A flat protein surface gives a binder little to grip. The site considered here, on a CHRD domain of Xenopus laevis chordin, consisted largely of strands and loops, with small nonpolar residues scattered among serines, glutamines and glycines. The chemical problem was to cover the nonpolar patches while leaving the polar groups with partners. All structures were computed, and every change in binding is a prediction rather than a measurement.

Target sequence: CDTLQSVLSGGDALNPTKTGAVGSASITLHENGTLEYQIQIAGTMSTVTAVTLETKPRRKTKRNILHDMSKDYHDGRVWGYWIDANARDLHMLLQSELFLNVATKDFQEGELRGQITPLLY

Starting binder: MSNAERAERMRRRIEKEKELNSFEREFARALLRAAEHGGDLDRVFSRGVELARSMGQDMRLLERYFRD

Structure prediction before any mutation:
């Protein structure tokens, strides 16, 4: 298993926000290719409407969503699995090219965002 | 001290400190991004410490540096 992490903040949002909210994620890449994610989110300014796994957009205002985690969201926590990630998706993950995004009612394109990076060494 | 000055001090310490663990380095980057965009650094930091404890992550070096 490989372990990765993300720290989500408003400054990393595609349209940066001044929120005092923060998120922290632990991500496990299992040997069968399944991606397990555990995310905690605190202090959002309004109701969380989506939690997504995304690539970096080619244009700053156009998002590219790879996996929607919103069904796994409950009370500030996300715990779930992505079993259908293909080899290209996993390559992007391991190259730190994937991001977590938290959208809220007041920030529908994202209140918090964080790059996913390996938890190595 | 302004948020910009706090962020620049922190950036210099992060660049010099080799003992930050990888969680601390990512959280420090998130703090710097918040400062660049006028975010509430004190709230981001305090909530981040709480989340780190909940997830079993060590932030002791970064906590020391943030308070300076």
């Amino acid at each position: 298993c490989d372990t990765l992490q993300s720290v989500l903040s408003g400054g990393d949002a595609l349209n940066p926000t001044k929120t005092g909210a923060v998120g922290s994620a632990s991500i496990t890449l299992h040997e069968n290719g399944t991606l397990e994610y555990q995310i905690q989110i605190a202090g959002t300014m309004s109701t969380v409407t989506a939690v997504t796994l995304e690539t970096k957009p080619r244009r700053k205002t156009k998002r590219n969503i790879l996996h929607d985690m919103s069904k796994d969201y409950h009370d500030g926590r996300v715990w779930g699995y992505w079993i259908d990630a293909n080899a290209r998706d996993l390559h992007m993950l391991l190259q730190s090219e994937l991001f977590l995004n938290v959208a809220t009612k007041d920030f529908q394109e994202g209140e918090l965002r964080g790059q996913i990076t390996p938890l190595l060494y | 001290m302004s948020n910009a000055e706090r962020a620049e001090r922190m950036r210099r310490r992060i660049e010099k400190e080799k003992e930050l663990n990888s969680f601390e380095r990512e959280f420090a980057r998130a703090l710097l991004r918040a400062a660049e965009h006028g975010g509430d650094l004190d709230r981001v930091f305090s909530r981040g410490v709480e989340l780190a404890r909940s997830m079993g992550q060590d932030m002791r070096l970064l906590e020391r540096y943030f308070r300076d």

The 68-residue minibinder met the site with its second and third helices. Each variant was compared with its parent sequence, the best design up to that point. Residues belong to the binder unless assigned to the target.

## Variant 1: positions 23, 26, 34 and 51

The variant carrying Phe23His, Glu26Gln, Ala34Ser and Leu51Val was predicted to bind more weakly than the parent sequence. Leu51 had spanned target Val22, Gly23, Ser24, Gln40 and Ala42, whereas the shorter valine reached only Ser24 and Gln40. His23 merely grazed target Gln5 and Val7, against which phenylalanine had rested. New hydrogen bonds, from Gln26 to target Thr117 and Ser34 to the backbone of target Gly11, apparently did not compensate, though no substitution could be blamed individually.

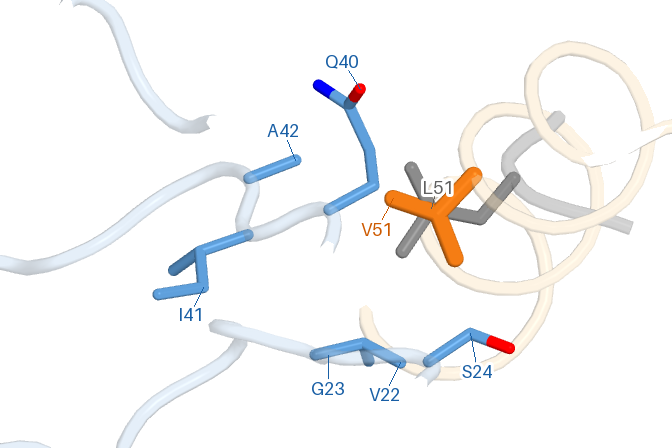
Leu51Val beside target Val22, Ser24, Gln40 and Ala42, with the old side chain gray, the new one orange and target residues blue. Throughout, dashed lines are the polar contacts of just the one model drawn; some don't hold up in repeat predictions, and the text doesn't count them.

## Variant 2: position 33

The change was Arg33Tyr, and the predicted hold on the target was looser. Arginine, on the second helix, had formed a salt bridge with target Asp12 and a hydrogen bond to the backbone of target Gly11. Neutral tyrosine simply lay against that glycine. The lost polar interactions probably mattered, although Arg29 took up a bridge to the aspartate.

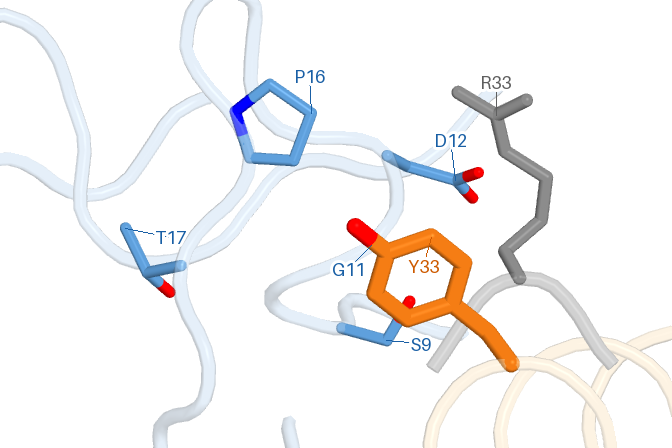
Arg33Tyr with target Gly11, Asp12 and Pro16.

## Variant 3: position 23

Phe23His, applied alone, yielded a far looser predicted binder. Phenylalanine had covered target Gln5 and Val7; with the smaller, more polar ring, the binder could not be placed reliably. Lost nonpolar contact was a plausible cause in this sequence context.

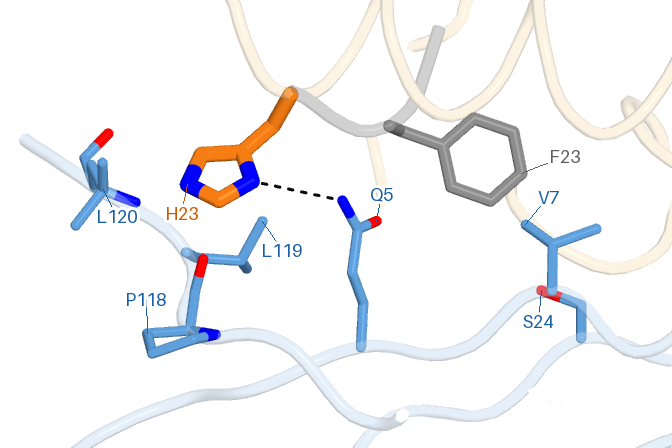
Phe23His with target Gln5, Val7 and Ser24.

## Variant 4: positions 23, 26, 47 and 55

The combination of Phe23Met, Glu26Arg, Arg47Ile and Met55Leu was modelled as a weaker binder. The binder shifted, and its second helix lost packing against target Val7, while Arg26 settled against target Gln5. Ile47 touched target Ala42 but could not reproduce arginine's hydrogen bonds to the target backbone at Gly20 and Gly43. Leu55 lay against target Gln5, Ser26 and Leu119, leaving methionine's place over Ser24, Ala25 and Gln40. These effects could not be separated.

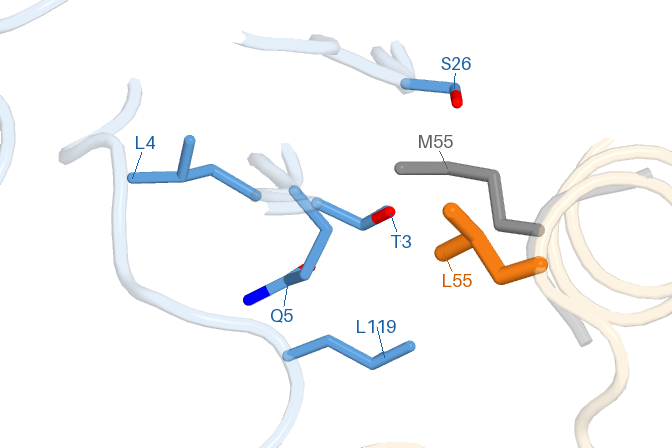
Met55Leu near target Gln5, Ser26 and Leu119, with the old binder laid onto the new pose.

## Variant 5: positions 16, 23, 39 and 44

The changes were Lys16Arg, Phe23His, Gly39Ala and Val44Leu, and the predicted hold was tighter. Leu44 kept valine's contact with target Gly20 and extended to target Val22. His23 exchanged phenylalanine's packing for a hydrogen bond to target Gln5. Ala39 only brushed the target, and position 16, on the first helix, made no lasting contact. Because histidine alone had fared badly, its value seemed to depend on the accompanying substitutions. All four were carried into the new parent sequence.

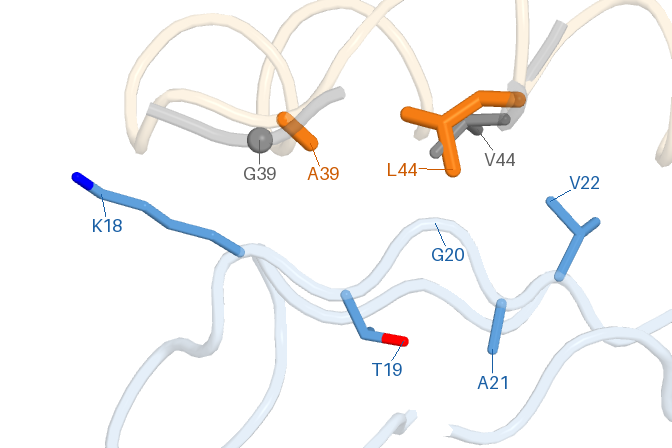
Val44Leu and Gly39Ala with target Lys18, Thr19, Gly20 and Val22.

## Variant 6: position 55

Met55Gln yielded a much looser binder in the prediction. Methionine, on the third helix, had stretched across target Ser24, Ala25, Ser26 and Gln40, and the variant had no dependable binding geometry. Glutamine is similar in length, so the cost probably came from putting a polar amide into a packed position.

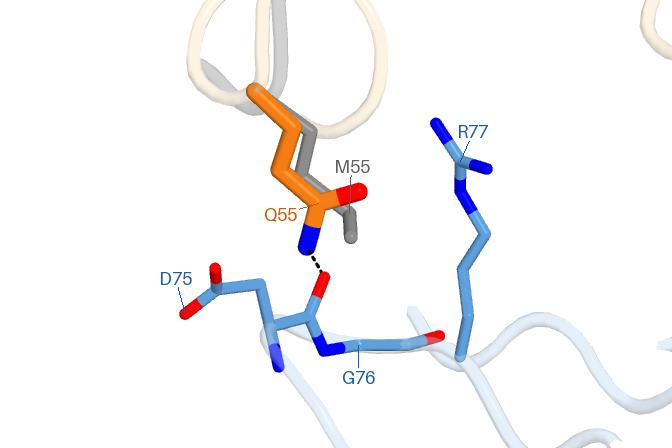
Met55Gln with target Asp75, Gly76 and Arg77, the old binder superimposed on the new pose.

## Variant 7: positions 14, 30, 39 and 55

The variant with Ile14Val, Ala30Ser, Ala39Val and Met55Leu was expected to bind far more weakly. Ala30 had sat against target Val7 and Met55 across the target strands, while Ile14 and Ala39 had made little or no contact. No trustworthy complex emerged, leaving the cause unresolved.

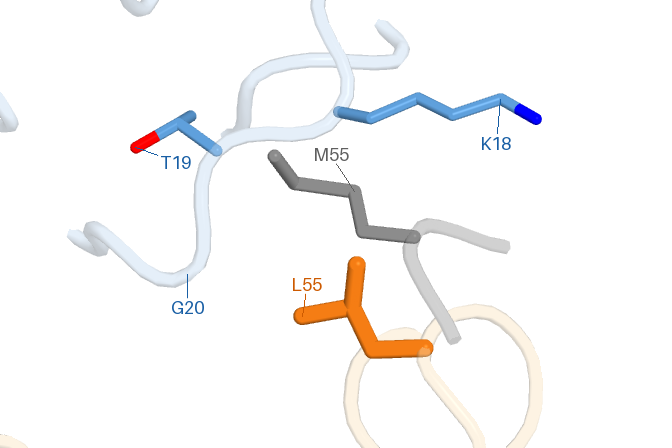
Met55Leu with target Lys18, Thr19 and Gly20, the old binder superimposed on the new pose.

## Variant 8: position 47

With Arg47Leu, the computed hold became far looser. Arginine had lain along target Gly20, Val22 and Gly43 and hydrogen-bonded to the Gly20 backbone. Leucine has neither that reach nor a side-chain donor, which may explain why the binder's placement became uncertain.

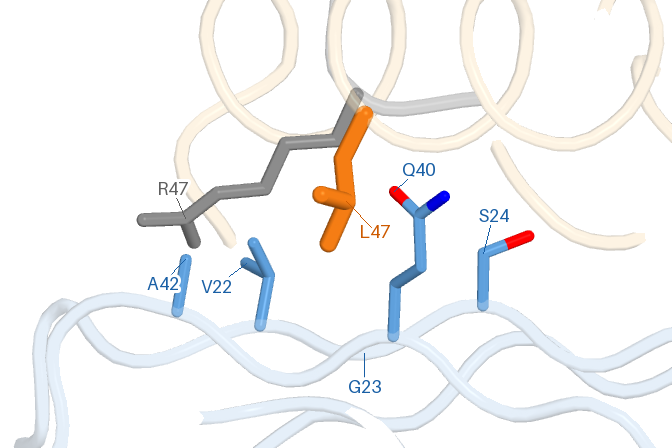
Arg47Leu near target Val22, Gln40 and Ala42, with the old binder laid onto the new pose.

## Variant 9: position 38

Gly38Gln produced a far looser predicted binder. This loop glycine had just skimmed target Lys18. Glutamine gained contact with target Gly20, but the His23 hydrogen bond to target Gln5, the Ala30 contact with target Val7 and the Arg33 salt bridge all disappeared. Glycine may have permitted a turn that positioned the second helix.

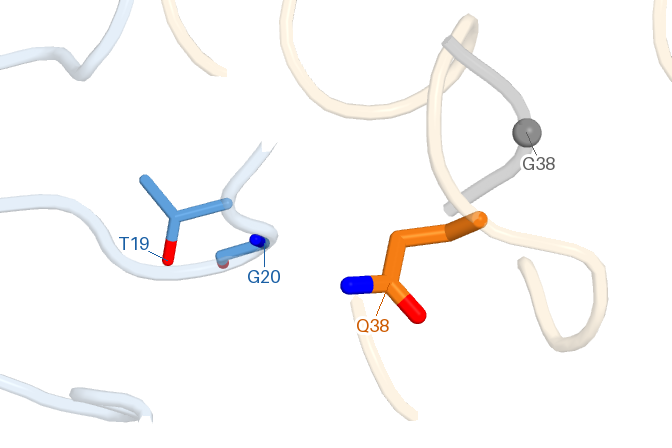
Gly38Gln near target Thr19 and Gly20, with the old binder laid onto the new pose.

## Variant 10: position 48

The Gly48Trp variant was computed to be a much weaker binder. Despite its size, tryptophan touched target Val22 only marginally, as glycine had. Meanwhile Ala30, Leu44 and Leu51 lost contact with target Val7, Val22 and Ser24, respectively, suggesting that the added bulk disturbed the seating of the helices.

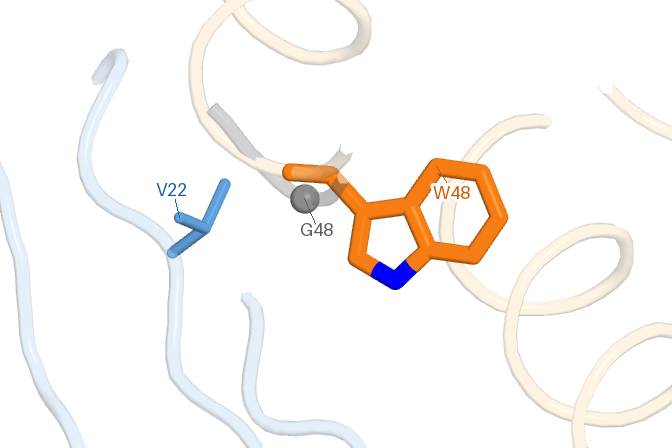
Gly48Trp with target Val22.

## Variant 11: position 27

The substitution was Phe27Met, and the modelled hold tightened. Both side chains rested on target Val7, but flexible methionine may have let the second helix settle more favorably. His23 gained further interactions with target Gln5 and a hydrogen bond to target Ser24, although Leu51 and Gln57 lost contact with that serine, and Leu44 with target Val22. This variant became the parent sequence.

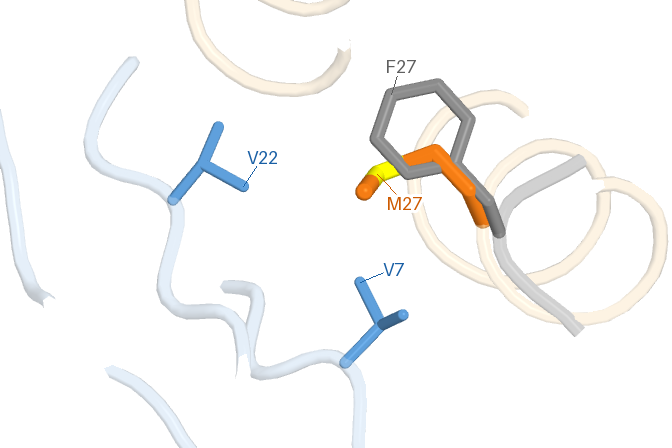
Phe27Met with target Val7 and Val22.

## Variant 12: position 57

Gln57Asp, applied to the new parent sequence, gave far looser predicted binding. Glutamine, in the loop after the third helix, had lightly touched target Leu119. A negative charge may have been unwelcome beside that nonpolar residue, but the complex was too uncertain to show this.

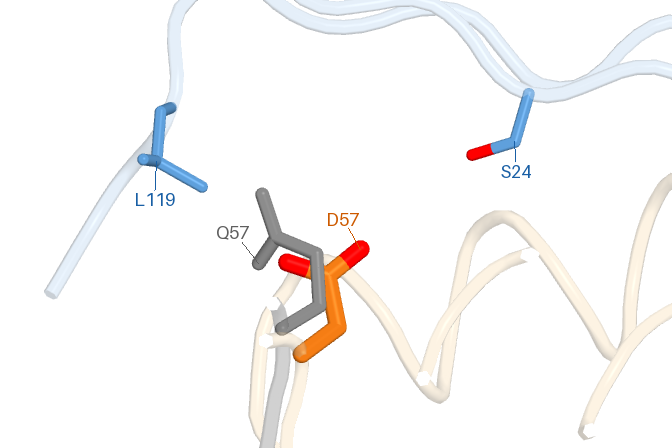
Gln57Asp with target Ser24 and Leu119.

## Variant 13: position 48

The Gly48Val variant was predicted to be a far weaker binder. Glycine had scarcely met target Val22, yet with valine no reliable arrangement was found. Taken with the tryptophan result, this suggested little room for bulk at this point in the third helix.

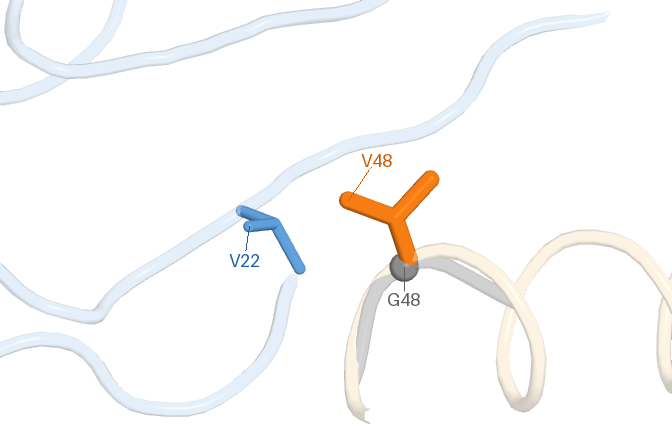
Gly48Val with target Val22.

## Variant 14: positions 34, 37, 47 and 54

The changes were Ala34Asn, His37Tyr, Arg47Tyr and Ser54Leu, and the expected hold was much looser. Asn34 gained hydrogen bonds to the target backbone at Gly20 and Ala21, and position 37 moved from target Gly11 and Pro16 to Lys18 and Thr19. Tyr47 and Leu54 made packing contacts but gave up hydrogen bonds to target Gly20 and Gln40, respectively. Ser22 and His23 also lost hydrogen bonds to target Gln5, so the disturbance was widespread and had no single identifiable source.

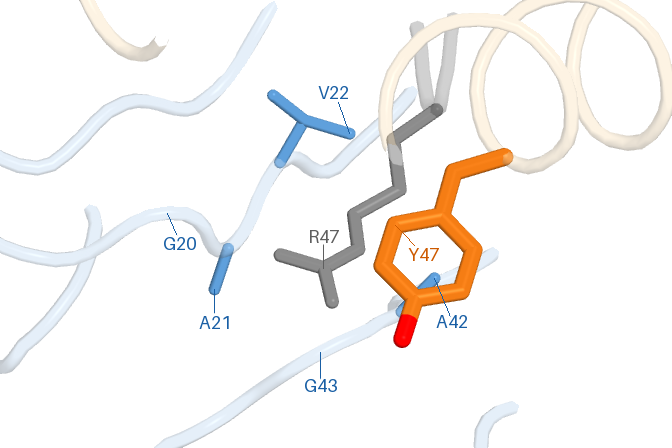
Arg47Tyr with target Gly20, Ala42 and Gly43.

## Variant 15: position 47

Arg47Asp yielded a far looser binder in the model, with no well-defined placement. Short, negative aspartate was presumably unable to span target Val22, Ala42 and Gly43 or donate a hydrogen bond to target Gly20. As with leucine, the result pointed to arginine's length and donor groups.

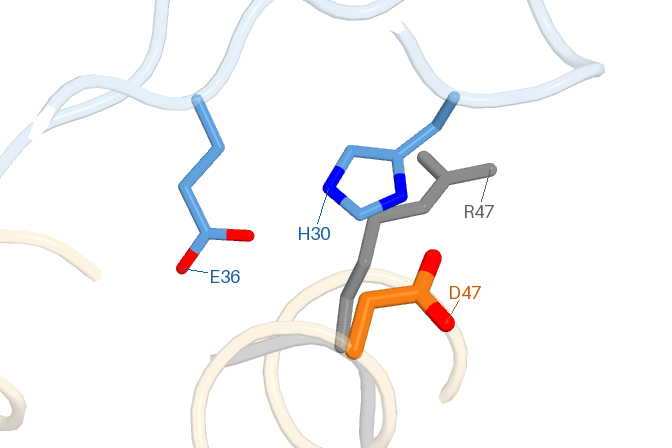
Arg47Asp with target His30 and Glu36, the old binder superimposed on the new pose.

## Variant 16: position 30

The Ala30Ser variant was modelled as a much weaker binder and could not be positioned with confidence. Alanine had fitted against target Val7 while its backbone hydrogen-bonded to target Ser9. A hydroxyl was probably costly to bury in so close a nonpolar contact, and may also have contributed to the outcome of variant 7.

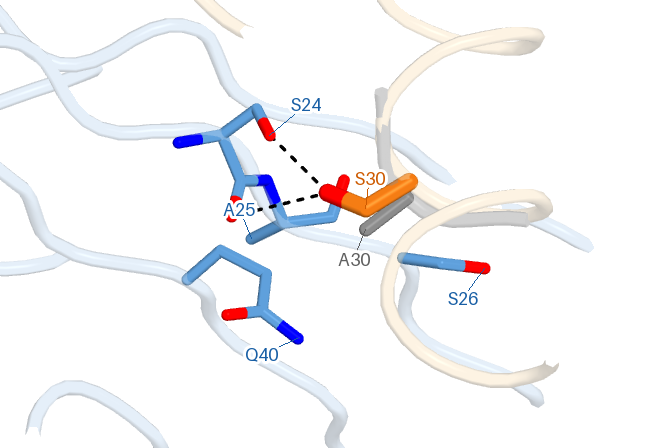
Ala30Ser near target Ser24, Ser26 and Gln40, with the old binder laid onto the new pose.

## Variant 17: position 57

With Gln57Phe, the predicted hold became tighter. Where glutamine had only grazed target Leu119, the ring packed against it and against target Ala25 and Ser26. Extra nonpolar burial was the likely benefit, consistent with the opposite result for aspartate. Phe57 was retained in the parent sequence.

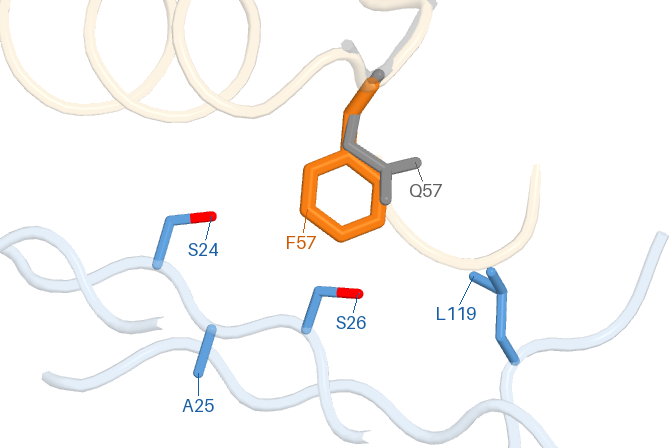
Gln57Phe with target Ala25, Ser26 and Leu119.

## Variant 18: position 54

Ser54Gly yielded a binder predicted to be about equivalent to the parent sequence, and was not kept. Serine's hydrogen bond to target Gln40 disappeared. It may have been worth little in competition with water, or been offset by gains such as a backbone hydrogen bond between Ser22 and target Leu120.

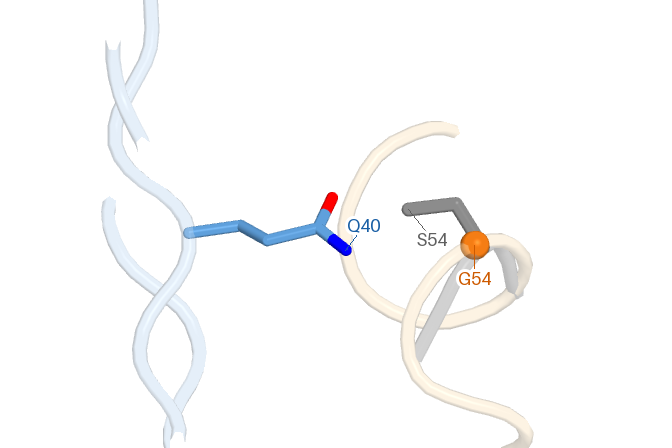
Ser54Gly with target Gln40.

## Variant 19: position 26

The Glu26Gln variant was essentially no different from the parent sequence in computed binding. Glutamine preserved the contact with target Val7 and added hydrogen bonds to target Gln5, Thr117 and the Gln115 backbone, while Ser22 lost its bond to target Leu120. The richer contacts did not explain the unchanged outcome, and Glu26 stayed.

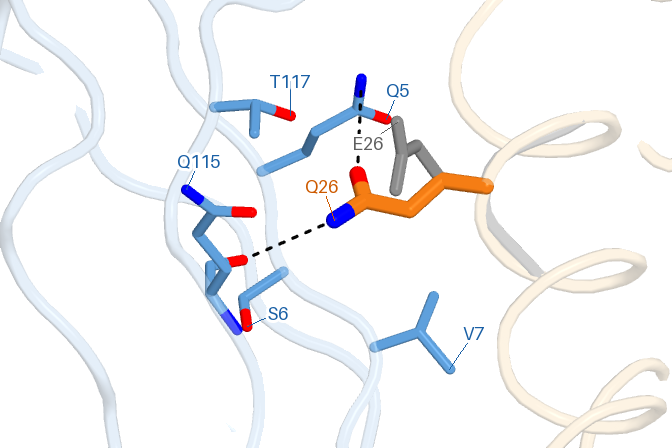
Glu26Gln with target Gln5, Val7, Gln115 and Thr117.

## The resulting design

The best design was variant 17, carrying Lys16Arg, Phe23His, Phe27Met, Gly39Ala, Val44Leu and Gln57Phe. It was predicted to bind far better than the starting binder, with a confidently modelled interface.

Final sequence: MSNAERAERMRRRIEREKELNSHEREMARALLRAAEHGADLDRLFSRGVELARSMGFDMRLLERYFRD

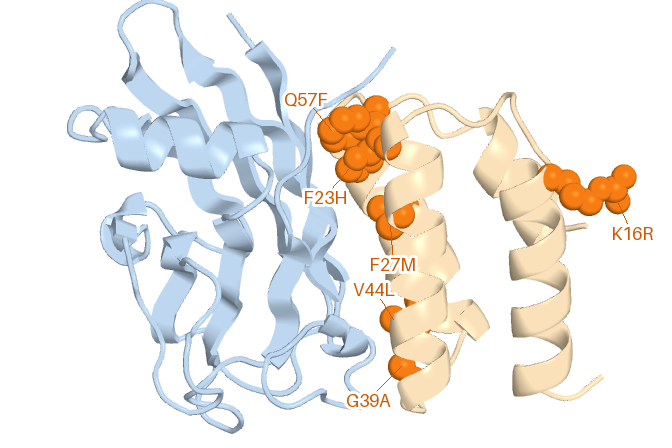
The final complex, with the target pale blue, the binder pale orange and side chains that differ from the start as orange spheres.

The predictions favored closely fitted nonpolar side chains over the target strands: flexible Met27 and small Ala30 against target Val7, Leu51 and Met55 across the target's Val22 to Ser26 stretch and Gln40, and aromatic Phe57 beside target Leu119. Around these they favored long, positively charged side chains, with Arg33 paired to target Asp12 and Arg47 to the backbone of target Gly20. His23 at target Gln5 and Leu44 at target Gly20 were supported only as part of a combination.

The changes to avoid, by the same predictions, were polar replacements at positions 30 and 55, negative charge at 47 or 57, loss of either interface arginine, and bulk in place of Gly38 or Gly48. Adding hydrogen bonds at position 26 or removing the one at 54 made little predicted difference.